Q: An arginine on one of the target's helices faces this 73-residue minibinder, near a target strand that pairs with one of the binder's own. The target is a probable chorismate pyruvate-lyase from Aquaspirillaceae.

Target sequence: MYAFPDWRAAPADDVPAALADWLGETGSLTERLVGLGRGFAVVVLAQHTAQAWPDECQALGLPANATVQLREVALTLDGVPYVFARSLCRQDSPVWTPVLARGSRSLGLTLFADSGMLRHPLQFITGQPAQLALLAQAQQACWPDLSGPLAARRSLFGAVNDALLVHEVFHPDLVTVSPP

Starting binder: MREISLEEFAELLKNPEFSRQFRRFYEFMLSQGGELLDLDVFIRRDDDGDRIIIVFLDSPNPNREFVALVRLR

Here is the predicted structure of the unmutated complex.
């Protein structure tokens, strides 16, 4: 059974400064990753309806065990995953369900290109994959051999009653990636 | 940010720096088993007036999405 995550307004004090800088990126994370000049690709890991986790229901203002539209991806550089992203919205969102169904092109265009979309403040967590469902999912999907803590962020986009909840879990080695 | 036409994209390909970076990106896609199915190209300017060109490439593999960013003065 996973603990209820304690989402905080700032990264934990023991997160290395270089990783905290990535976690706190207020611009487009996708543009920053692509800007490293490595081969960037998005690997789609899951796209289906699911029951939201308790903290996700709370963040979206949904009843416990609500059904959501879910999309999980790996953001890869030269074929290596460095960010696990989990995005969800209420099942029948007229705004977000079509966006999630169309993939990263539609999502990137909606969120970062020209949308003017309201972005809520970032929240952060660090912990052990065995204790937090988000981190366990990221480990299992992208980094099954990784031991030790993972750091993540989340934010809401759009209107309070019809938001997209986006999480990103960061591999600690992202900070070692240099331009070619 | 605005989407550019195929005609504008063809003009960008005449720029040697853009062409070199696009070729590198295309070769990366091929190395990942991709194939060019479709593309969308977007442009914006940064605070210094440089053009930021973002290229989305689709491939037949629905589980792979490729994105490049090229900065031109």
């Amino acid at each position: 059974m996973y603990a209820f995550p304690d989402w905080r307004a700032a990264p934990a004090d023991d997160v290395p400064a270089a990783l905290a800088d990535w976690l706190g990126e207020t611009g487009s994370l996708t543009e920053r990753l692509v800007g490293l000049g490595r081969g960037f690709a998005v690997v789609v890991l899951a796209q289906h309806t699911a029951q939201a986790w308790p903290d996700e229901c709370q963040a979206l203002g949904l009843p416990a065990n609500a059904t959501v539209q879910l999309r999980e991806v790996a953001l890869t550089l030269d074929g290596v995953p460095y960010v696990f992203a989990r995005s969800l919205c209420r099942q029948d969102s007229p705004v977000w369900t079509p966006v999630l169904a169309r993939g990263s092109r539609s999502l990137g265009l909606t969120l970062f290109a020209d949308s003017g979309m309201l972005r809520h403040p970032l929240q952060f967590i660090t912990g052990q994959p065995a204790q937090l469902a988000l981190l366990a999912q990221a480990q299992q999907a992208c980094w099954p051999d990784l031991s030790g803590p993972l750091a993540a962020r989340r934010s809401l986009f759009g209107a309070v009653n019809d938001a997209l909840l986006v999480h990103e879990v960061f591999h600690p080695d992202l900070v070692t990636v240099s331009p070619p | 940010m605005r989407e550019i036409s195929l005609e504008e994209f063809a003009e960008l390909l005449k720029n040697p720096e853009f062409s070199r970076q696009f070729r590198r990106f295309y070769e990366f896609m091929l190395s990942q088993g991709g194939e060019l199915l479709d593309l969308d190209v977007f442009i914006r300017r940064d605070d210094d007036g440089d053009r930021i060109i973002i290229v989305f490439l689709d491939s037949p593999n629905p589980n792979r999405e490729f994105v490049a960013l090229v900065r031109l003065r």

What is the evidence here?

A: The structures and the changes in binding are all computed predictions, with nothing measured in a laboratory.

Q: What does D40F+I54E do to the binder?

A: Asp40 forms a salt bridge with target Arg105, and Ile54 grazes target Glu31. Computed binding goes down, and no reliable pose emerges. Losing the bridge or placing one acid near another could be responsible.

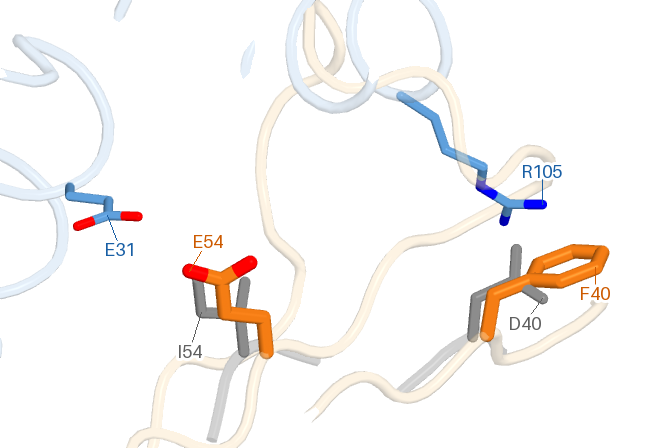
D40F+I54E overlaid on the earlier pose, with old side chains gray, new ones orange, and target Glu31 and Arg105 blue. The close-ups each come from a single predicted structure, whose polar contacts are dashed; the text follows the consensus of the predictions, so the two can differ.

Q: And R44E+L57P?

A: Arg44 pairs with target Glu31; Leu57 has no steady target contact. The variant is predicted to impair binding, with its placement uncertain. Charge reversal probably repels Glu31, and proline may disrupt the binder's second strand.

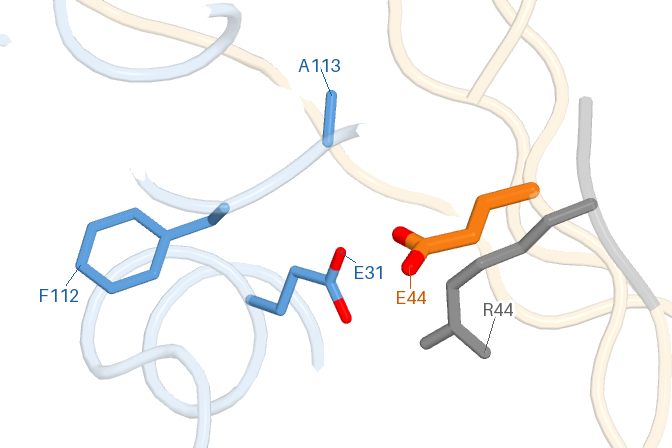
R44E overlaid on the earlier pose, with target Glu31, Phe112 and Ala113.

Q: What about F28Y+F42R?

A: Phe28 rests against target Gly39 and Asp78, and Phe42 against target Leu109. Computed binding drops, leaving no dependable pose. Arginine may be a poor partner for leucine, especially near the target's positive Arg105.

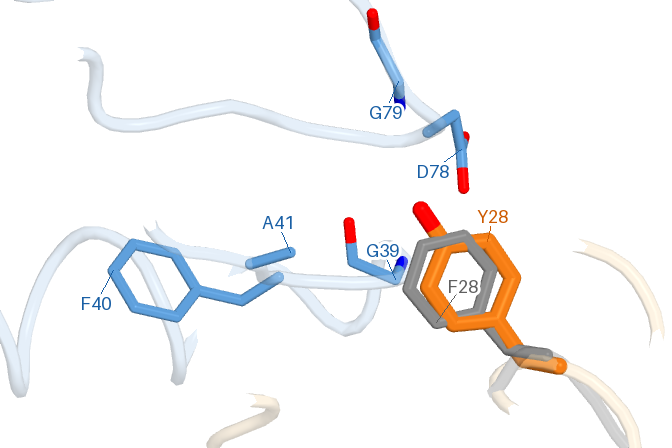
F28Y overlaid on the earlier pose, with target Gly39, Phe40 and Asp78.

Q: How does D38E+N63F fare?

A: Asp38 has no regular target partner, while Asn63 shares a backbone hydrogen bond with target Val44. Computed binding falls. The pose is unresolved, and since phenylalanine could make the same backbone bond, the cause is unclear.

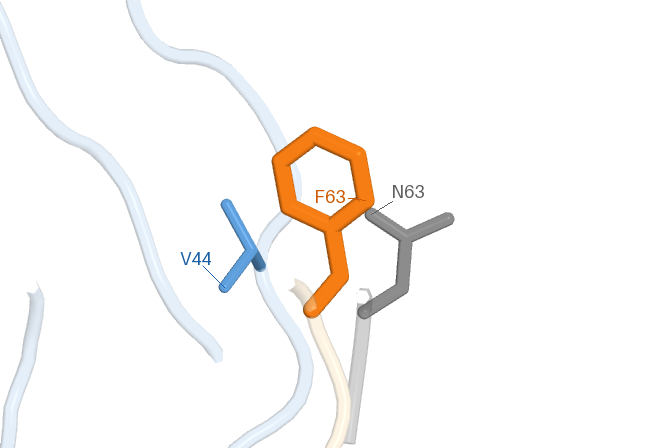
N63F overlaid on the earlier pose, with target Val44.

Q: What happens with F28L+D40Q?

A: Phe28 touches target Gly39 and Asp78, and Asp40 bridges to target Arg105. This pair is predicted to impair binding, so the starting design stays. No clear pose forms, perhaps because a broad ring and a charge pair go together.

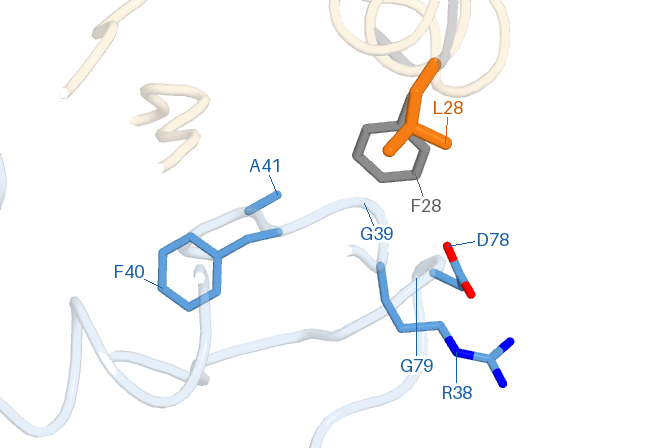
F28L overlaid on the earlier pose, with target Gly39, Phe40 and Asp78.

Q: And D40Y+V55M?

A: Asp40 has that bridge to target Arg105; Val55 makes no lasting target contact. Computed binding goes up, making this the best design so far, and both substitutions carry forward. Tyr40 lies against Arg105, Met55 gains no steady contact, and binder Asp58 also loses its bridge to Arg105. A tyrosine ring may suit arginine's flat, charged end, though an indirect contribution from Met55 cannot be excluded.

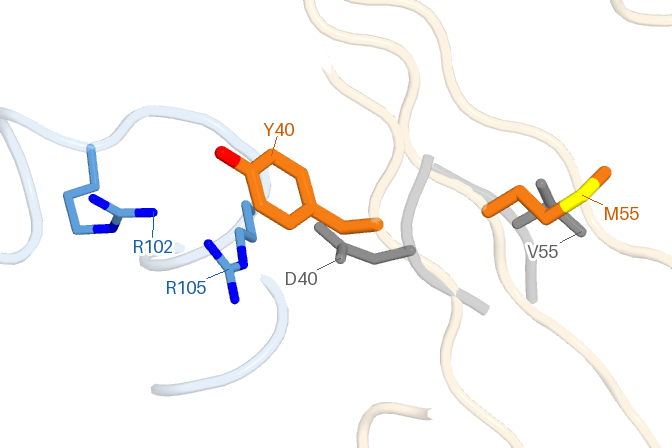
D40Y+V55M with target Arg102 and Arg105.

Q: What does R24K+D50I do?

A: Neither Arg24 nor Asp50 consistently touches the target. Computed binding nevertheless goes down sharply, with no trustworthy pose. The contacts do not explain this.

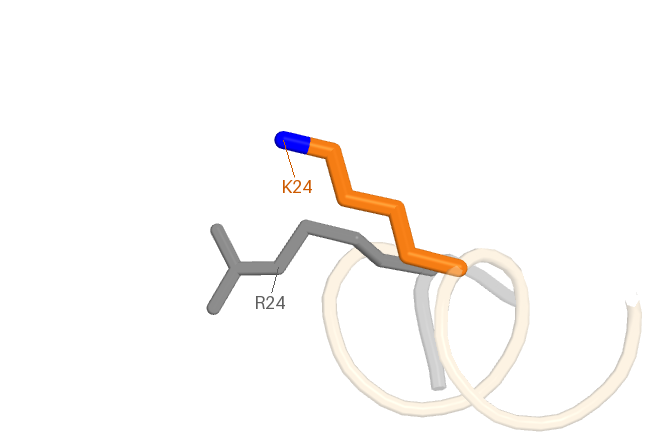
R24K overlaid on the earlier pose.

Q: How about F42Y+A68T?

A: Phe42 leans on target Leu109, and Ala68 brushes target Val34. The variant is predicted to improve binding greatly, so both substitutions join the best design so far. Tyr42 keeps Leu109 and adds packing and a hydrogen bond to target Arg105. Thr68 still only brushes Val34, while binder Asn63 now nestles against target Val44. The added hydroxyl on the ring plausibly lets one residue serve both a hydrophobic and a polar neighbor, but neither substitution appears alone.

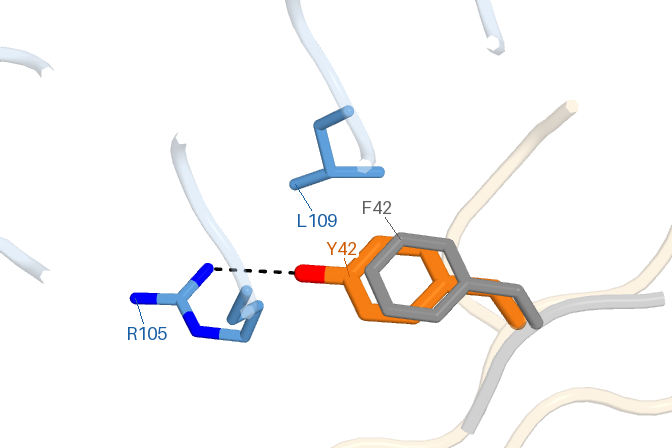
F42Y with target Arg105 and Leu109.

Q: What comes of L57F+L69I?

A: Leu57 lacks a steady target contact, and Leu69 sits against target Glu31. Computed binding goes down. Phe57 gains no partner, while Ile69 reaches target Thr30, Glu31 and Phe112. Some packing appears elsewhere, but binder Arg44 loses its bridge to Glu31, and binder Phe28 and Asn63 lose packing with target Asp78 and Val44, respectively. Those losses may outweigh the gains.

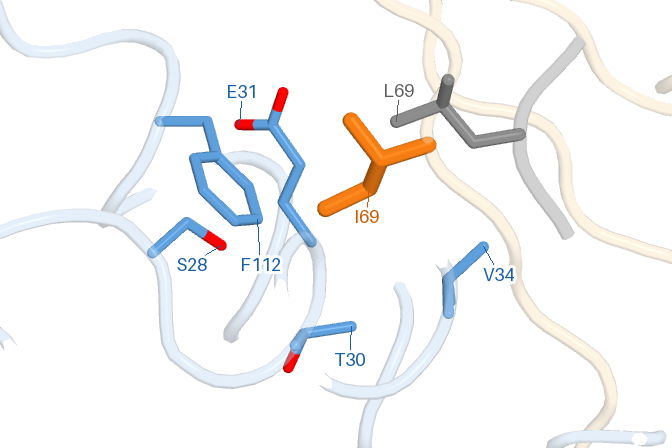
L69I with target Thr30, Glu31, Val34 and Phe112.

Q: And G34F+L57F?

A: Neither the binder's loop residue Gly34 nor Leu57 holds a target contact. Computed binding falls steeply, and the binder cannot be placed reliably. The contacts offer no explanation, although the loop may need glycine's flexibility.

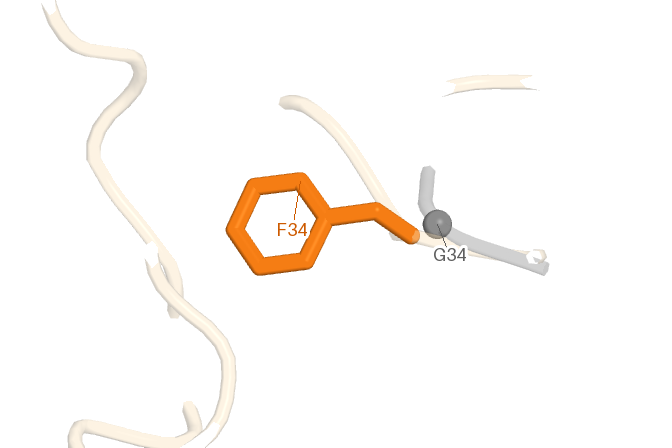
G34F overlaid on the earlier pose.

Q: What about Y40E+N61D?

A: Tyr40 lies against target Arg105; Asn61, in a loop, has no stable target partner. The substitutions are predicted to impair binding severely. No convincing pose results, and losing the ring beside Arg105 is a plausible cause.

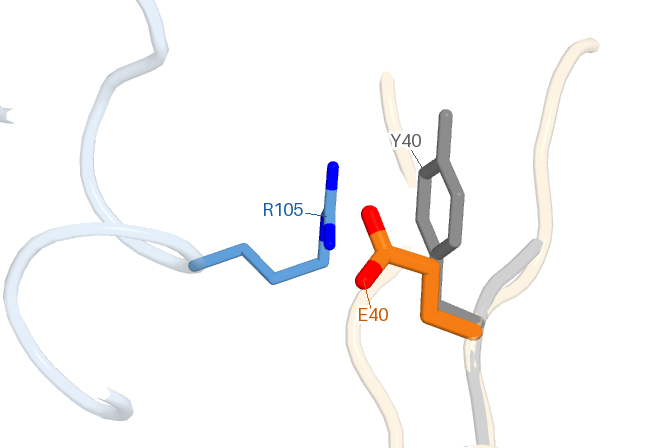
Y40E overlaid on the earlier pose, with target Arg105.

Q: How does Y40E+L57F compare with the best design so far?

A: Of Tyr40 and Leu57, only the tyrosine steadily touches the target, at Arg105. Computed binding is far lower. Glu40 does form a salt bridge with Arg105, as does the binder's Arg71 with target Glu31. However, binder Tyr42 stops packing against Arg105, and binder Phe28 leaves target Asp78. A charge pair seems a poor replacement for aromatic packing here, though Phe57 may contribute.

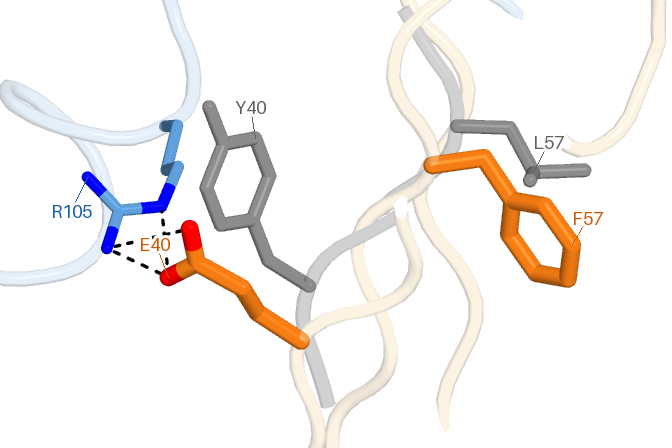
Y40E+L57F with target Arg105.

Q: What happens with R44Y+F66I?

A: Arg44 bridges to target Glu31, and Phe66 covers target Ala41. Computed binding drops heavily, with the pose left uncertain. Tyrosine cannot supply the positive charge, and isoleucine may cover the alanine less well.

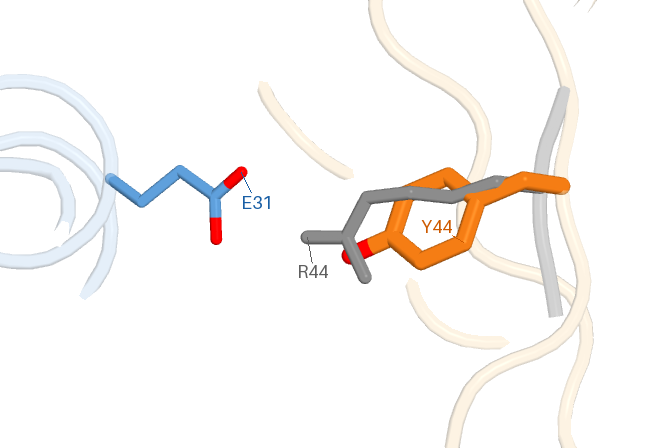
R44Y overlaid on the earlier pose, with target Glu31.

Q: And Q32I+E65D?

A: Gln32 skims target Gly79. Glu65 pairs its backbone with target Val42, bridges to target Arg71, and both packs and hydrogen-bonds with target Ser104. This variant is predicted to impair binding greatly. The binder adopts a different pose, with Ile32 against target Val34 and Asp65 bonded to target Arg105 and the backbone of target Gly108. Aspartate keeps the charge but may be too short for the original network.

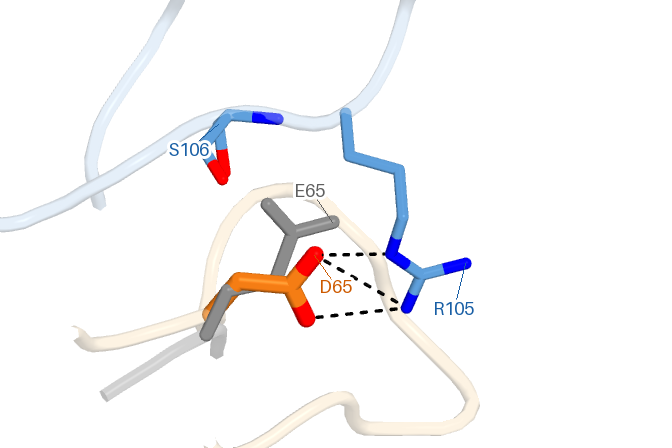
E65D with target Arg105 and Ser106, the old binder overlaid on the new pose.

Q: What does Y40E+R64V do?

A: Tyr40 contacts target Arg105, and Arg64 lies along target Val43. Computed binding goes down a long way. Binder Glu40 and Asp58 both bridge to Arg105, and binder Arg71 to target Glu31, but Tyr42 loses its hydrogen bond and packing with Arg105. Val64 only grazes target Ala41 through Val43. Every variant containing Y40E fares badly, which suggests that Tyr40 matters, perhaps partly by supporting its neighbor Tyr42.

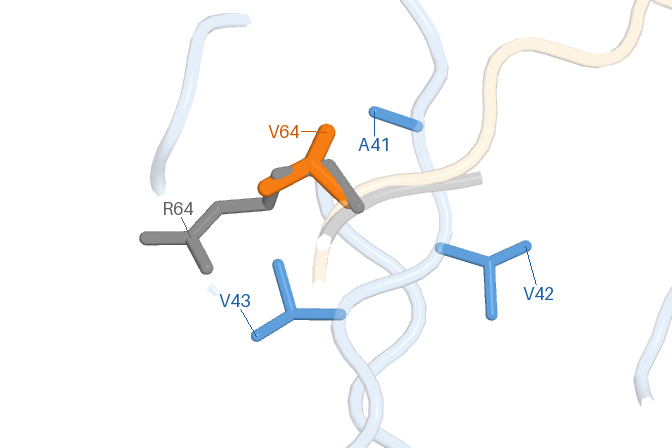
R64V with target Ala41, Val42 and Val43.

Q: How about F28T+F56S?

A: Phe28 spans target Gly39, Phe40 and Asp78, while Phe56 presses against target Arg105. A large fall in computed binding follows, without a dependable pose. Small polar side chains probably cannot fill the space that these rings occupy.

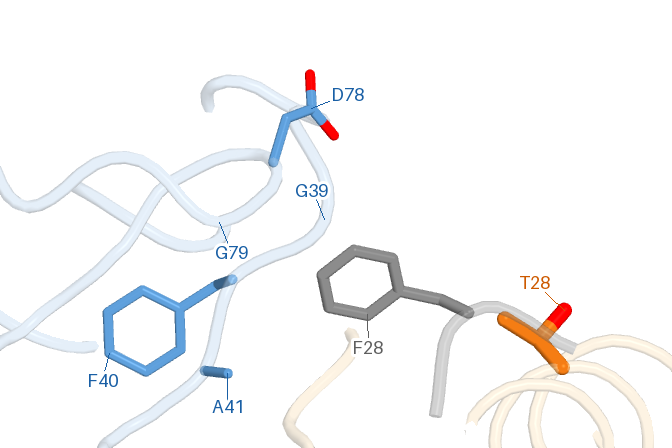
F28T with target Gly39, Phe40 and Asp78.

Q: What comes of E65N+L69I?

A: Glu65 engages target Val42, Arg71 and Ser104, and Leu69 touches target Glu31. The pair is predicted to impair binding strongly, and the pose shifts. Asn65 keeps the Val42 bond and some Ser104 contacts but lacks the salt bridge. Ile69 touches target Glu31 and Val34. At target Arg105, binder Tyr40 gains a hydrogen bond while Tyr42 loses packing. Asparagine's shorter reach and missing charge likely matter, although L69I may share the blame.

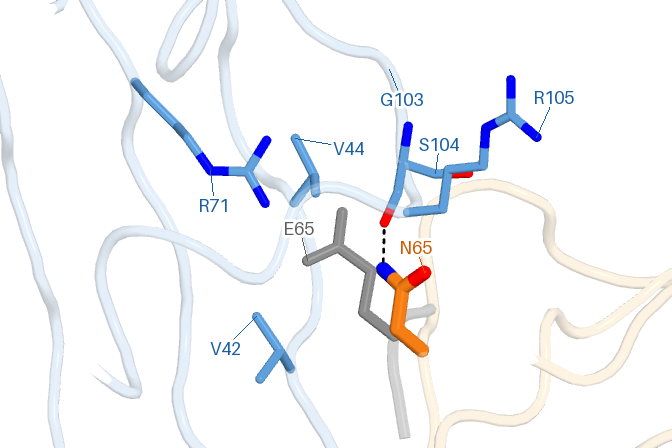
E65N with target Val42, Arg71 and Ser104.

Q: And F56D+E65H?

A: Phe56 flanks target Arg105, and Glu65 links target Val42, Arg71 and Ser104. Computed binding plunges, and no reliable pose remains. Aspartate removes a ring beside Arg105, and histidine probably cannot reproduce glutamate's interactions; either could account for the loss.

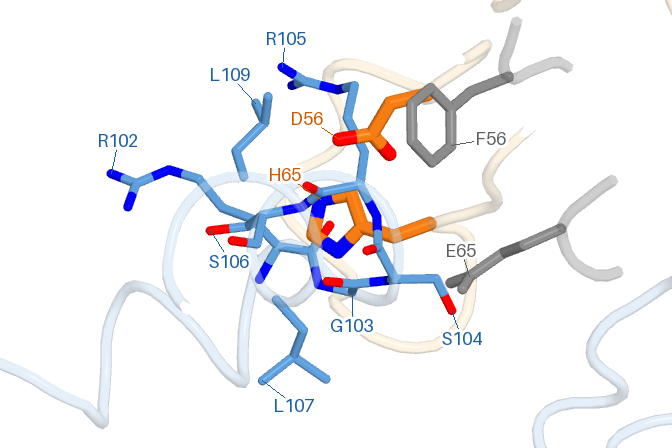
F56D+E65H overlaid on the earlier pose, with target Ser104, Arg105 and Leu109.

Q: Which design comes out best overall?

A: The one carrying D40Y+F42Y+V55M+A68T. Its computed binding is far above that of the start, and its interface is predicted with confidence.

Final binder: MREISLEEFAELLKNPEFSRQFRRFYEFMLSQGGELLDLYVYIRRDDDGDRIIIMFLDSPNPNREFVTLVRLR

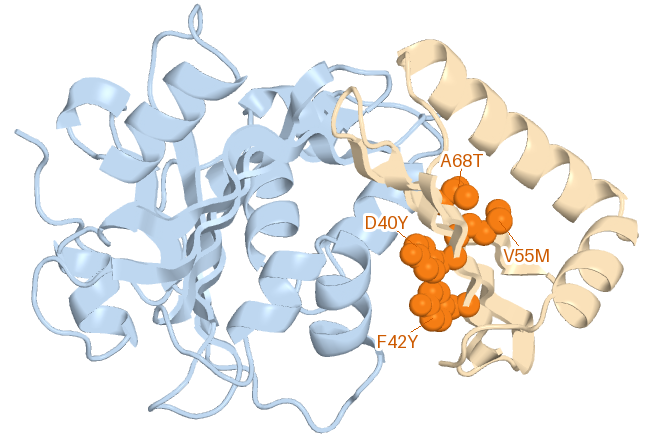
The final complex, with the target pale blue, the binder pale orange, and side chains that differ from the start as orange spheres.

Q: What does this target want from a binder?

A: The predictions favor aromatic rings around target Arg105: binder Tyr40, Phe56 and Tyr42, the last also hydrogen-bonding to it and covering target Leu109. They favor backbone pairing from binder Asn63 and Glu65 to target Val44 and Val42, with glutamate's length and charge at position 65 to reach target Arg71 and Ser104.

Around these, the favored design keeps positive Arg44 and hydrophobic Leu69 at target Glu31, and the Phe28 ring over target Gly39, Phe40 and Asp78. Binder Arg64, Phe66 and Val67 provide packing along the target strand. Met55 and Thr68 arrive alongside the tyrosines, so their own value is unknown.

The predictions disfavor trading the rings near Arg105 for acids, even when salt bridges form, as well as shortening Glu65, shrinking Phe28 or removing the positive charge of Arg44. Since the substitutions all come in pairs, each preference at a single position remains an inference.